Designing a minibinder for an AraC/XylS-type helix-turn-helix protein

The binder covers a surface where a helical face of the target meets neighbouring loops and strands, mixing nonpolar side chains with polar and charged ones. The target is an HTH araC/xylS-type domain-containing protein from Oxalobacteraceae, and the sequence may be just one domain of it.

Target: MTIRVHHPLHLLRLRFPVMFRITVLNGTLYLRNHGASKKLLCGESTAVPAFLRFDCDVMPLQHRAAEFSLEVASAPVDAHQVTERKKEWSRPLAQHIFMSPQGSWTAACVAHQWQVTPQKARARLFAEGEALRSLVREQRVAHALYMAARADGSDSHDLATIAVRSGFASMAAFSDICEEMTGVPADAFLQ

Starting binder, 63 residues: PRLLTLEQLIEFYRKNPEFFLAAIAAAGGASASYYSVSSEDIARYLRKFLNDEEIEEFLRRIR

Here is the predicted structure of the unmutated complex.
């Protein structure tokens, strides 16, 4: 499936559970993290570190939809990219949610996996600056983007199918969360 | 109730092998490439979800 972005789209507070490479197929992307900004033109690519929050603007050309692809990336040669190793509970959990985004990710289920009480599970996440509900929503959005923009393009799905397979109750629920995160409707995906 | 079952894990791996291996490599705490993930690494990761019999079945079915 290919999602074509016909109007400017502003994605805020994205975070992938593993390193991805983003490649611009058409249009322009702007990636922002902590005041740093990077512009990607057609044909350019960049790696986004695992579990790093960023904002992304997707800008179509006047007569053509913007398009981008995602693929899993290997870590760059060293850089001593010191990611926050201290999120030892949240990082694996984010990966697990991404692997099964339709699952019922309650504190009780997480607590069972960790062999602790639900209160302790929430406290572990809170100590790392995370909340379970926000983490689930974030990773469901990440999964939807990955399905929509996979570089191998083997699956062709409409946006409603992507939303349901990513754990949203409906296309409307997905659009509401995208709007909440971006401040603008997800209409660009529907056109 | 399990968060991920044997069947869900096999299906996810078959559709997303690079993602699965990258997640395992990242769990090892290194910036290692998913190309270096061994069967022992997979087994160690799967012990969070599966018993030994299920892990052996997973490894058999993904060959």
């Amino acid at each position: 499936m290919t999602i074509r972005v016909h109007h400017p789209l502003h994605l805020l507070r994205l975070r992938f559970p593993v390193m991805f490479r983003i490649t611009v197929l058409n249009g322009t992307l702007y990636l922002r993290n902590h005041g740093a900004s990077k512009k990607l033109l057609c044909g350019e690519s960049t790696a986004v570190p695992a579990f790093l929050r960023f904002d992304c603007d997707v800008m179509p050309l006047q007569h053509r939809a913007a398009e981008f692809s995602l693929e899993v990336a290997s870590a760059p040669v060293d850089a001593h990219q010191v990611t926050e190793r201290k999120k030892e509970w949240s990082r694996p959990l984010a990966q697990h949610i991404f692997m099964s985004p339709q699952g019922s990710w309650t504190a009780a289920c997480v607590a069972h996996q960790w062999q602790v009480t639900p209160q302790k599970a929430r406290a572990r996440l809170f100590a790392e600056g995370e909340a379970l509900r926000s983490l689930v929503r974030e990773q469901r959005v990440a999964h939807a983007l990955y399905m929509a923009a996979r570089a191998d393009g083997s699956d062709s799905h409409d946006l409603a199918t992507i939303a349901v397979r990513s754990g949203f109750a409906s296309m409307a629920a997905f659009s509401d969360i995208c709007e909440e995160m971006t401040g603008v409707p997800a209409d660009a995906f529907l056109q | 109730p399990r968060l991920l079952t044997l069947e869900q894990l096999i299906e996810f791996y078959r559709k997303n092998p690079e993602f699965f291996l990258a997640a395992i490599a990242a769990a090892g705490g290194a910036s290692a490439s998913y190309y270096s993930v061994s069967s022992e690494d997979i087994a160690r990761y799967l012990r969070k979800f599966l018993n030994d019999e299920e892990i052996e079945e997973f490894l058999r079915r993904i060959r």

Every structure and binding outcome here is computed, not measured. Each mutant is made from, and compared with, the best design so far, called the reference. Mutations are always in the binder.

1. What does L4V + F12M + Y34H do? Result: The modelled interaction gets much weaker. In the reference, loop residue L4 and helix 1 residue F12 both rest on target M99, while Y34 lies against target V72. The mutant has no reliable pose; reduced cover of M99 is one possible cause.

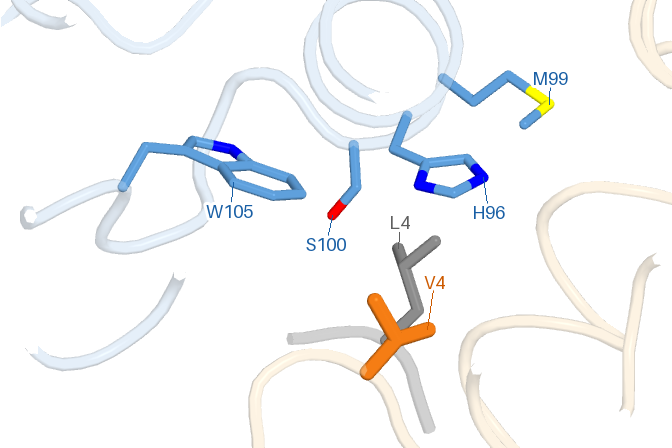
L4V beside target H96, M99, S100 and W105, with the old side chain gray, the new one orange and the target blue. Here and below, any dashes link polar atoms that lie close in one sampled model; the discussion ignores those that don't recur across predictions.

2. How does K15E + Y34I + K48Q compare? Result: It is expected to help and becomes the reference. Q48, in helix 3, hydrogen-bonds to target H96, whereas the lysine only grazed target Q113. I34 trades contact with target V72 for packing and a backbone hydrogen bond at target S74. E15 keeps the backbone bond to target R150, and an acid may suit that basic neighbourhood. No single mutation can be credited.

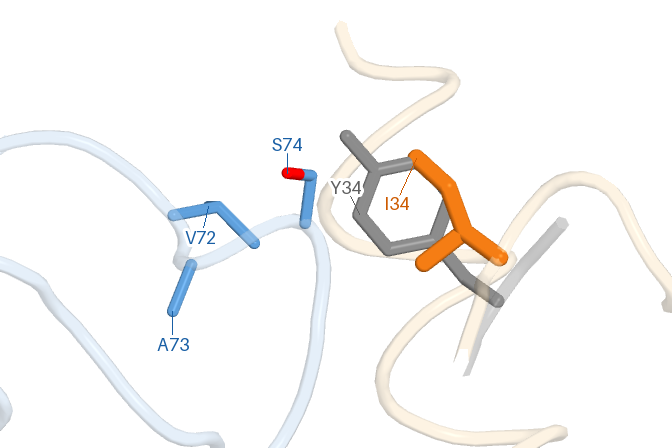
Y34I beside target V72, A73 and S74.

3. What happens with E18K + A32T? Result: The modelled interaction gets stronger, and both mutations are kept. Position 18, in helix 2, leans on target V72 with either charge. Loop residue A32 brushed target A75 and P76, while T32 makes no lasting contact. These contacts do not explain the gain.

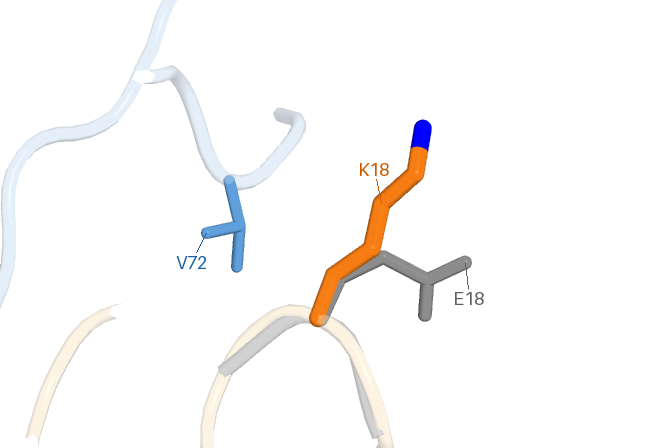
E18K beside target V72.

4. How does F12L + A22E + I34V + Q48E fare? Result: This set is expected to hurt badly, and no dependable pose emerges. It shrinks the side chain on target M99, puts a charge where A22 of helix 2 meets nonpolar target V18, and swaps the amide bonded to target H96 for an acid. Any of these could matter; I34 was only at the fringe.

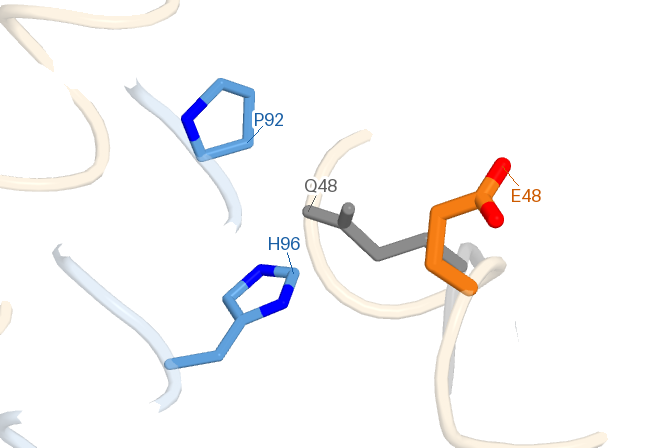
Q48E, overlaid on the reference pose, beside target P92 and H96.

5. What does A23M do in helix 2? Result: The modelled interaction stays about level, so the reference stands. Alanine touches only target Q95. The long, flexible methionine also reaches target P17, V18, F98 and M99, and adds a backbone hydrogen bond to Q95. However, binder F19 loses target M99 and binder K18 loses target V72, so gains and losses may cancel.

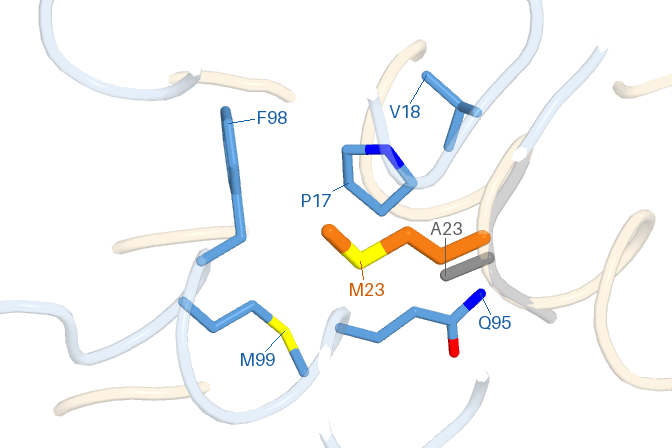
A23M beside target P17, V18, Q95, F98 and M99.

6. What follows from F19M + A22I, both in helix 2? Result: Predicted binding gets far weaker. The F19 ring sits among target P17, V18, F20, V72, F98 and M99, with A22 alongside on V18. The mutant cannot be placed reliably. Methionine may fill this hydrophobic patch less well, or branched isoleucine may crowd it.

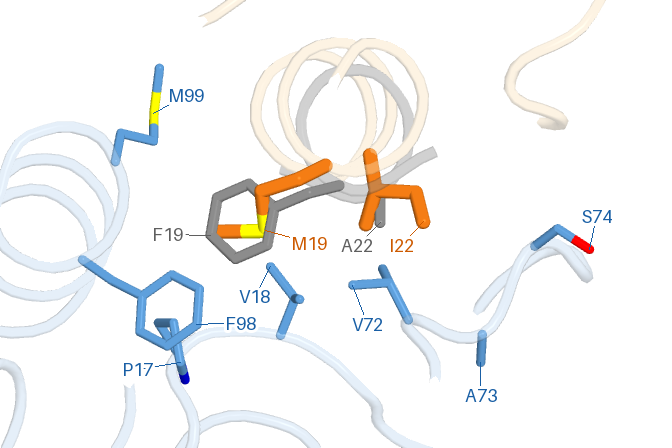
F19M + A22I beside target P17, V18, V72, A73, S74, F98 and M99.

7. How does A22K + T32S + Y35F + Y45W compare? Result: A large loss is expected, with no settled pose. Y45, in helix 3, hydrogen-bonds to target Q95 and lies on target M99; tryptophan is bulkier and lacks its hydroxyl. Lysine brings length and charge next to target V18. These are likelier causes than the loop mutations, at positions that scarcely meet the target.

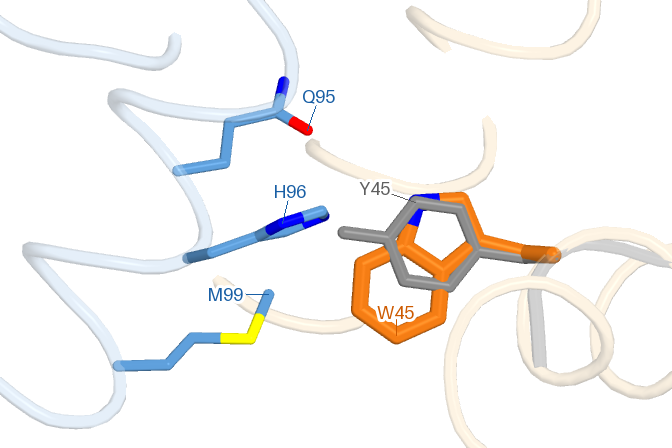
Y45W, overlaid on the reference pose, beside target Q95, H96 and M99.

8. What about P1A + E15F + A27I + Y45N? Result: The modelled interaction weakens sharply, leaving no trustworthy pose. Asparagine may be too short to replace Y45 at target Q95 and M99, and phenylalanine removes an acid near target R150. P1 had touched target C109, while A27 had no regular partner. The effects cannot be separated.

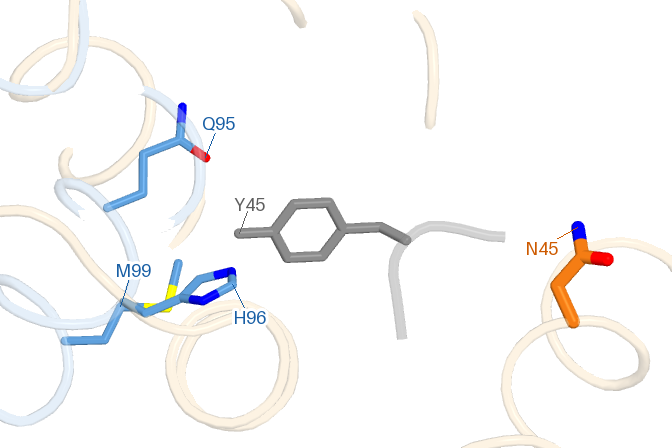
Y45N, overlaid on the reference pose, beside target Q95, H96 and M99.

9. What does F49D do in helix 3? Result: It is expected to help, and is carried forward. Phenylalanine simply rests against target H96; aspartate keeps that contact and adds a hydrogen bond. Binder L3 and Q48 also settle against H96, and L3 gains a backbone bond to target Q113 while leaving target C109. This lone mutation suggests that the histidine favors a short hydrogen-bond acceptor here.

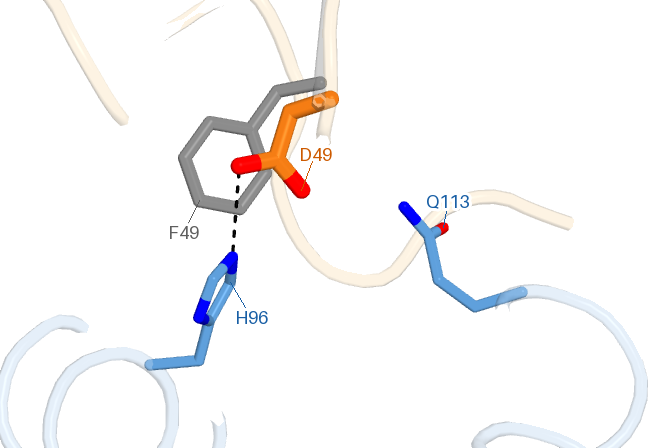
F49D beside target H96 and Q113.

10. How does P1M + T5S + A23M + Y35E fare? Result: The modelled interaction strengthens, making this the reference. M23 again spreads from target Q95 across the hydrophobic patch, and loop residue E35 hydrogen-bonds to target S74 where tyrosine only packed. Position 1 stays on target H112, and position 5 has no consistent contact. Since A23M alone was neutral, the gain probably needs the other mutations or the intervening F49D.

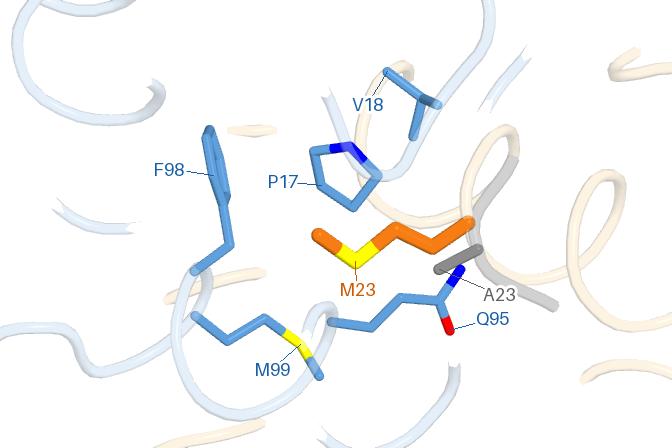
A23M beside target P17, V18, Q95, F98 and M99.

11. What happens with S31A? Result: No real change is expected, and serine stays. Neither side chain at this loop position holds on to the target, so the hydroxyl appears to matter little.

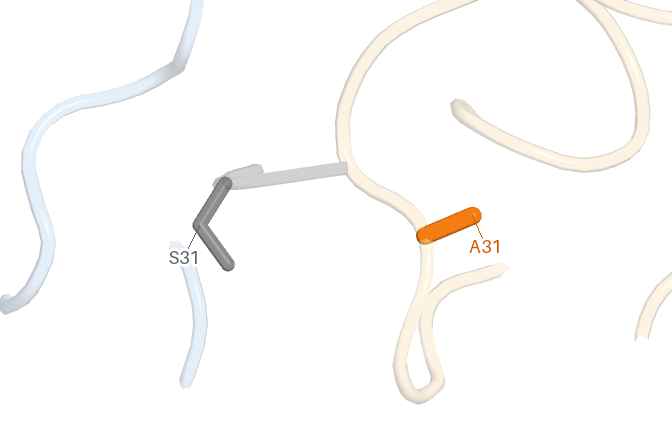
S31A, with the old binder overlaid on the new pose and no target residue near enough to draw.

12. How does E15Q + N16V + D49I compare? Result: It is expected to hurt considerably. Neutral Q15 loses the salt bridge that E15 now makes with target R165, though its backbone bonds to target R150. Valine cannot supply the hydrogen bonds from loop residue N16 to target Y146 and R150. Both new residues touch target M147 instead, and I49 rests on target H96 without bonding. Packing seems a poor substitute for these polar links taken together.

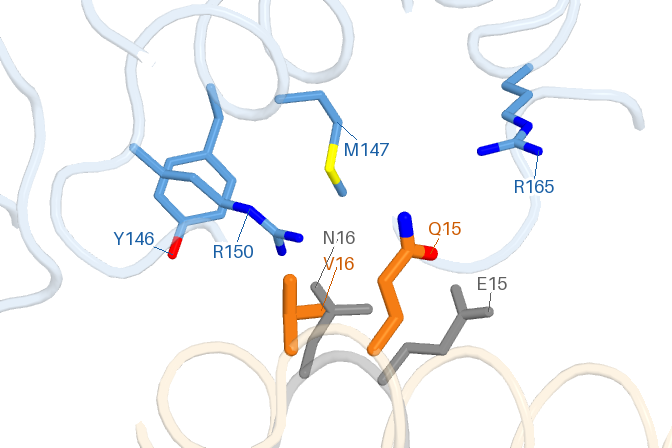
N16V + E15Q beside target Y146, M147, R150 and R165.

13. What does F19L + A30G do? Result: The modelled interaction is essentially unchanged, and the reference stands. Leucine keeps target V18, V72, F98 and Y146 but no longer reaches target P17 or F20. Position 30 remains clear of the target. An aromatic ring at 19 therefore seems dispensable, at least with M23 sharing the patch.

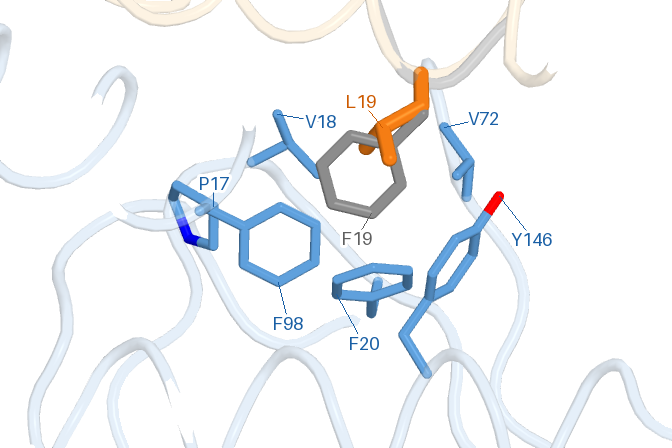
F19L beside target P17, V18, F20, V72, F98 and Y146.

14. What about R2K + A22L + D49E? Result: Predicted binding falls steeply, and the pose is unresolved. R2 only skimmed target Q113. Leucine may overfill the space alanine occupies against target V18, and the longer glutamate may miss the bond to target H96. Every larger residue tried at 22 accompanies a large loss, though never on its own.

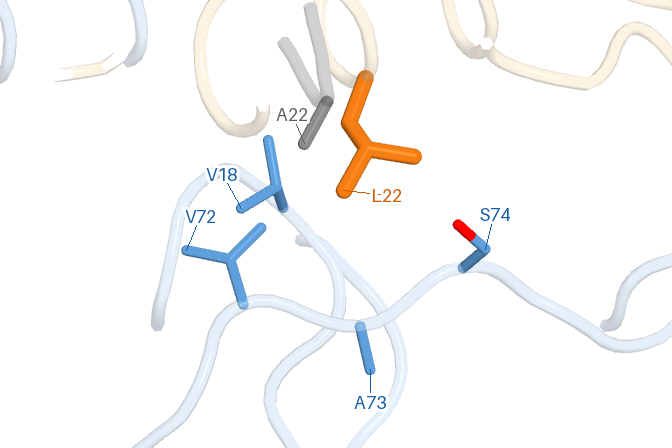
A22L beside target V18, V72, A73 and S74.

15. How does L3T + E15K fare? Result: The modelled interaction gets weaker. In the N-terminal loop, the smaller, polar threonine still touches target H96 and Q113, but loses target W105 and the backbone bond to Q113. Lysine bonds to target R150 through its backbone but cannot form the salt bridge with target R165. Either loss could contribute.

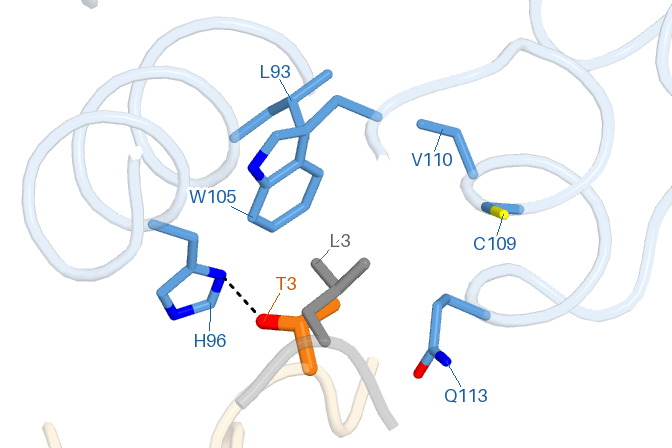
L3T beside target L93, H96, W105, C109, V110 and Q113.

16. What does R2M + L4H + M23A + I34M do? Result: It is expected to hurt greatly, and no credible pose appears. Polar histidine replaces the leucine on target H96 and M99, and alanine lacks methionine's reach into the hydrophobic patch. Positions 2 and 34 were marginal contacts. Earlier references tolerated A23, which casts suspicion on L4H without proving it responsible.

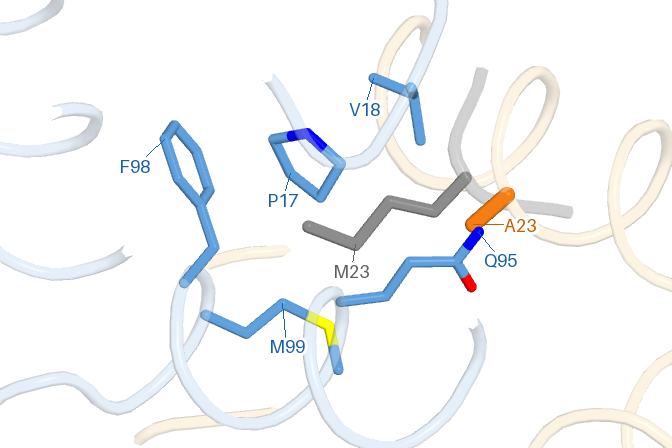
M23A beside target P17, V18, Q95, F98 and M99.

The best design is mutant 10, which also inherits the mutations of mutants 2, 3 and 9. Its interface is confidently modelled, and its predicted binding is far stronger than that of the start.

Final binder: MRLLSLEQLIEFYRENPKFFLAMIAAAGGASTSIESVSSEDIARYLRQDLNDEEIEEFLRRIR

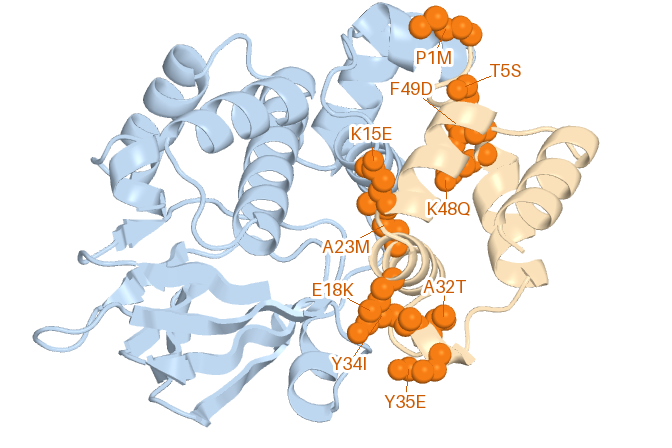
The final complex, with the target pale blue, the binder pale orange and side chains that differ from the start as orange spheres.

What does this target want? The predictions favor a nonpolar centre with polar partners around it. Binder F19 and M23 cover the patch around target V18 and F98, although leucine serves at 19 and methionine at 23 is no gain by itself. Binder L4, L9, F12 and F20 surround target M99, and binder L3 reaches target W105.

At the rim, the predictions favor binder E15 facing target R165, N16 bonding to target Y146 and R150, and Y45 bonding to target Q95. The clearest single gain comes from binder D49 at target H96. They argue against enlarging binder A22, shrinking or adding polarity to L3 and L4, replacing F12 or Y45, and stripping the rim's polar links. These cautions come from combined mutations, so each remains an inference.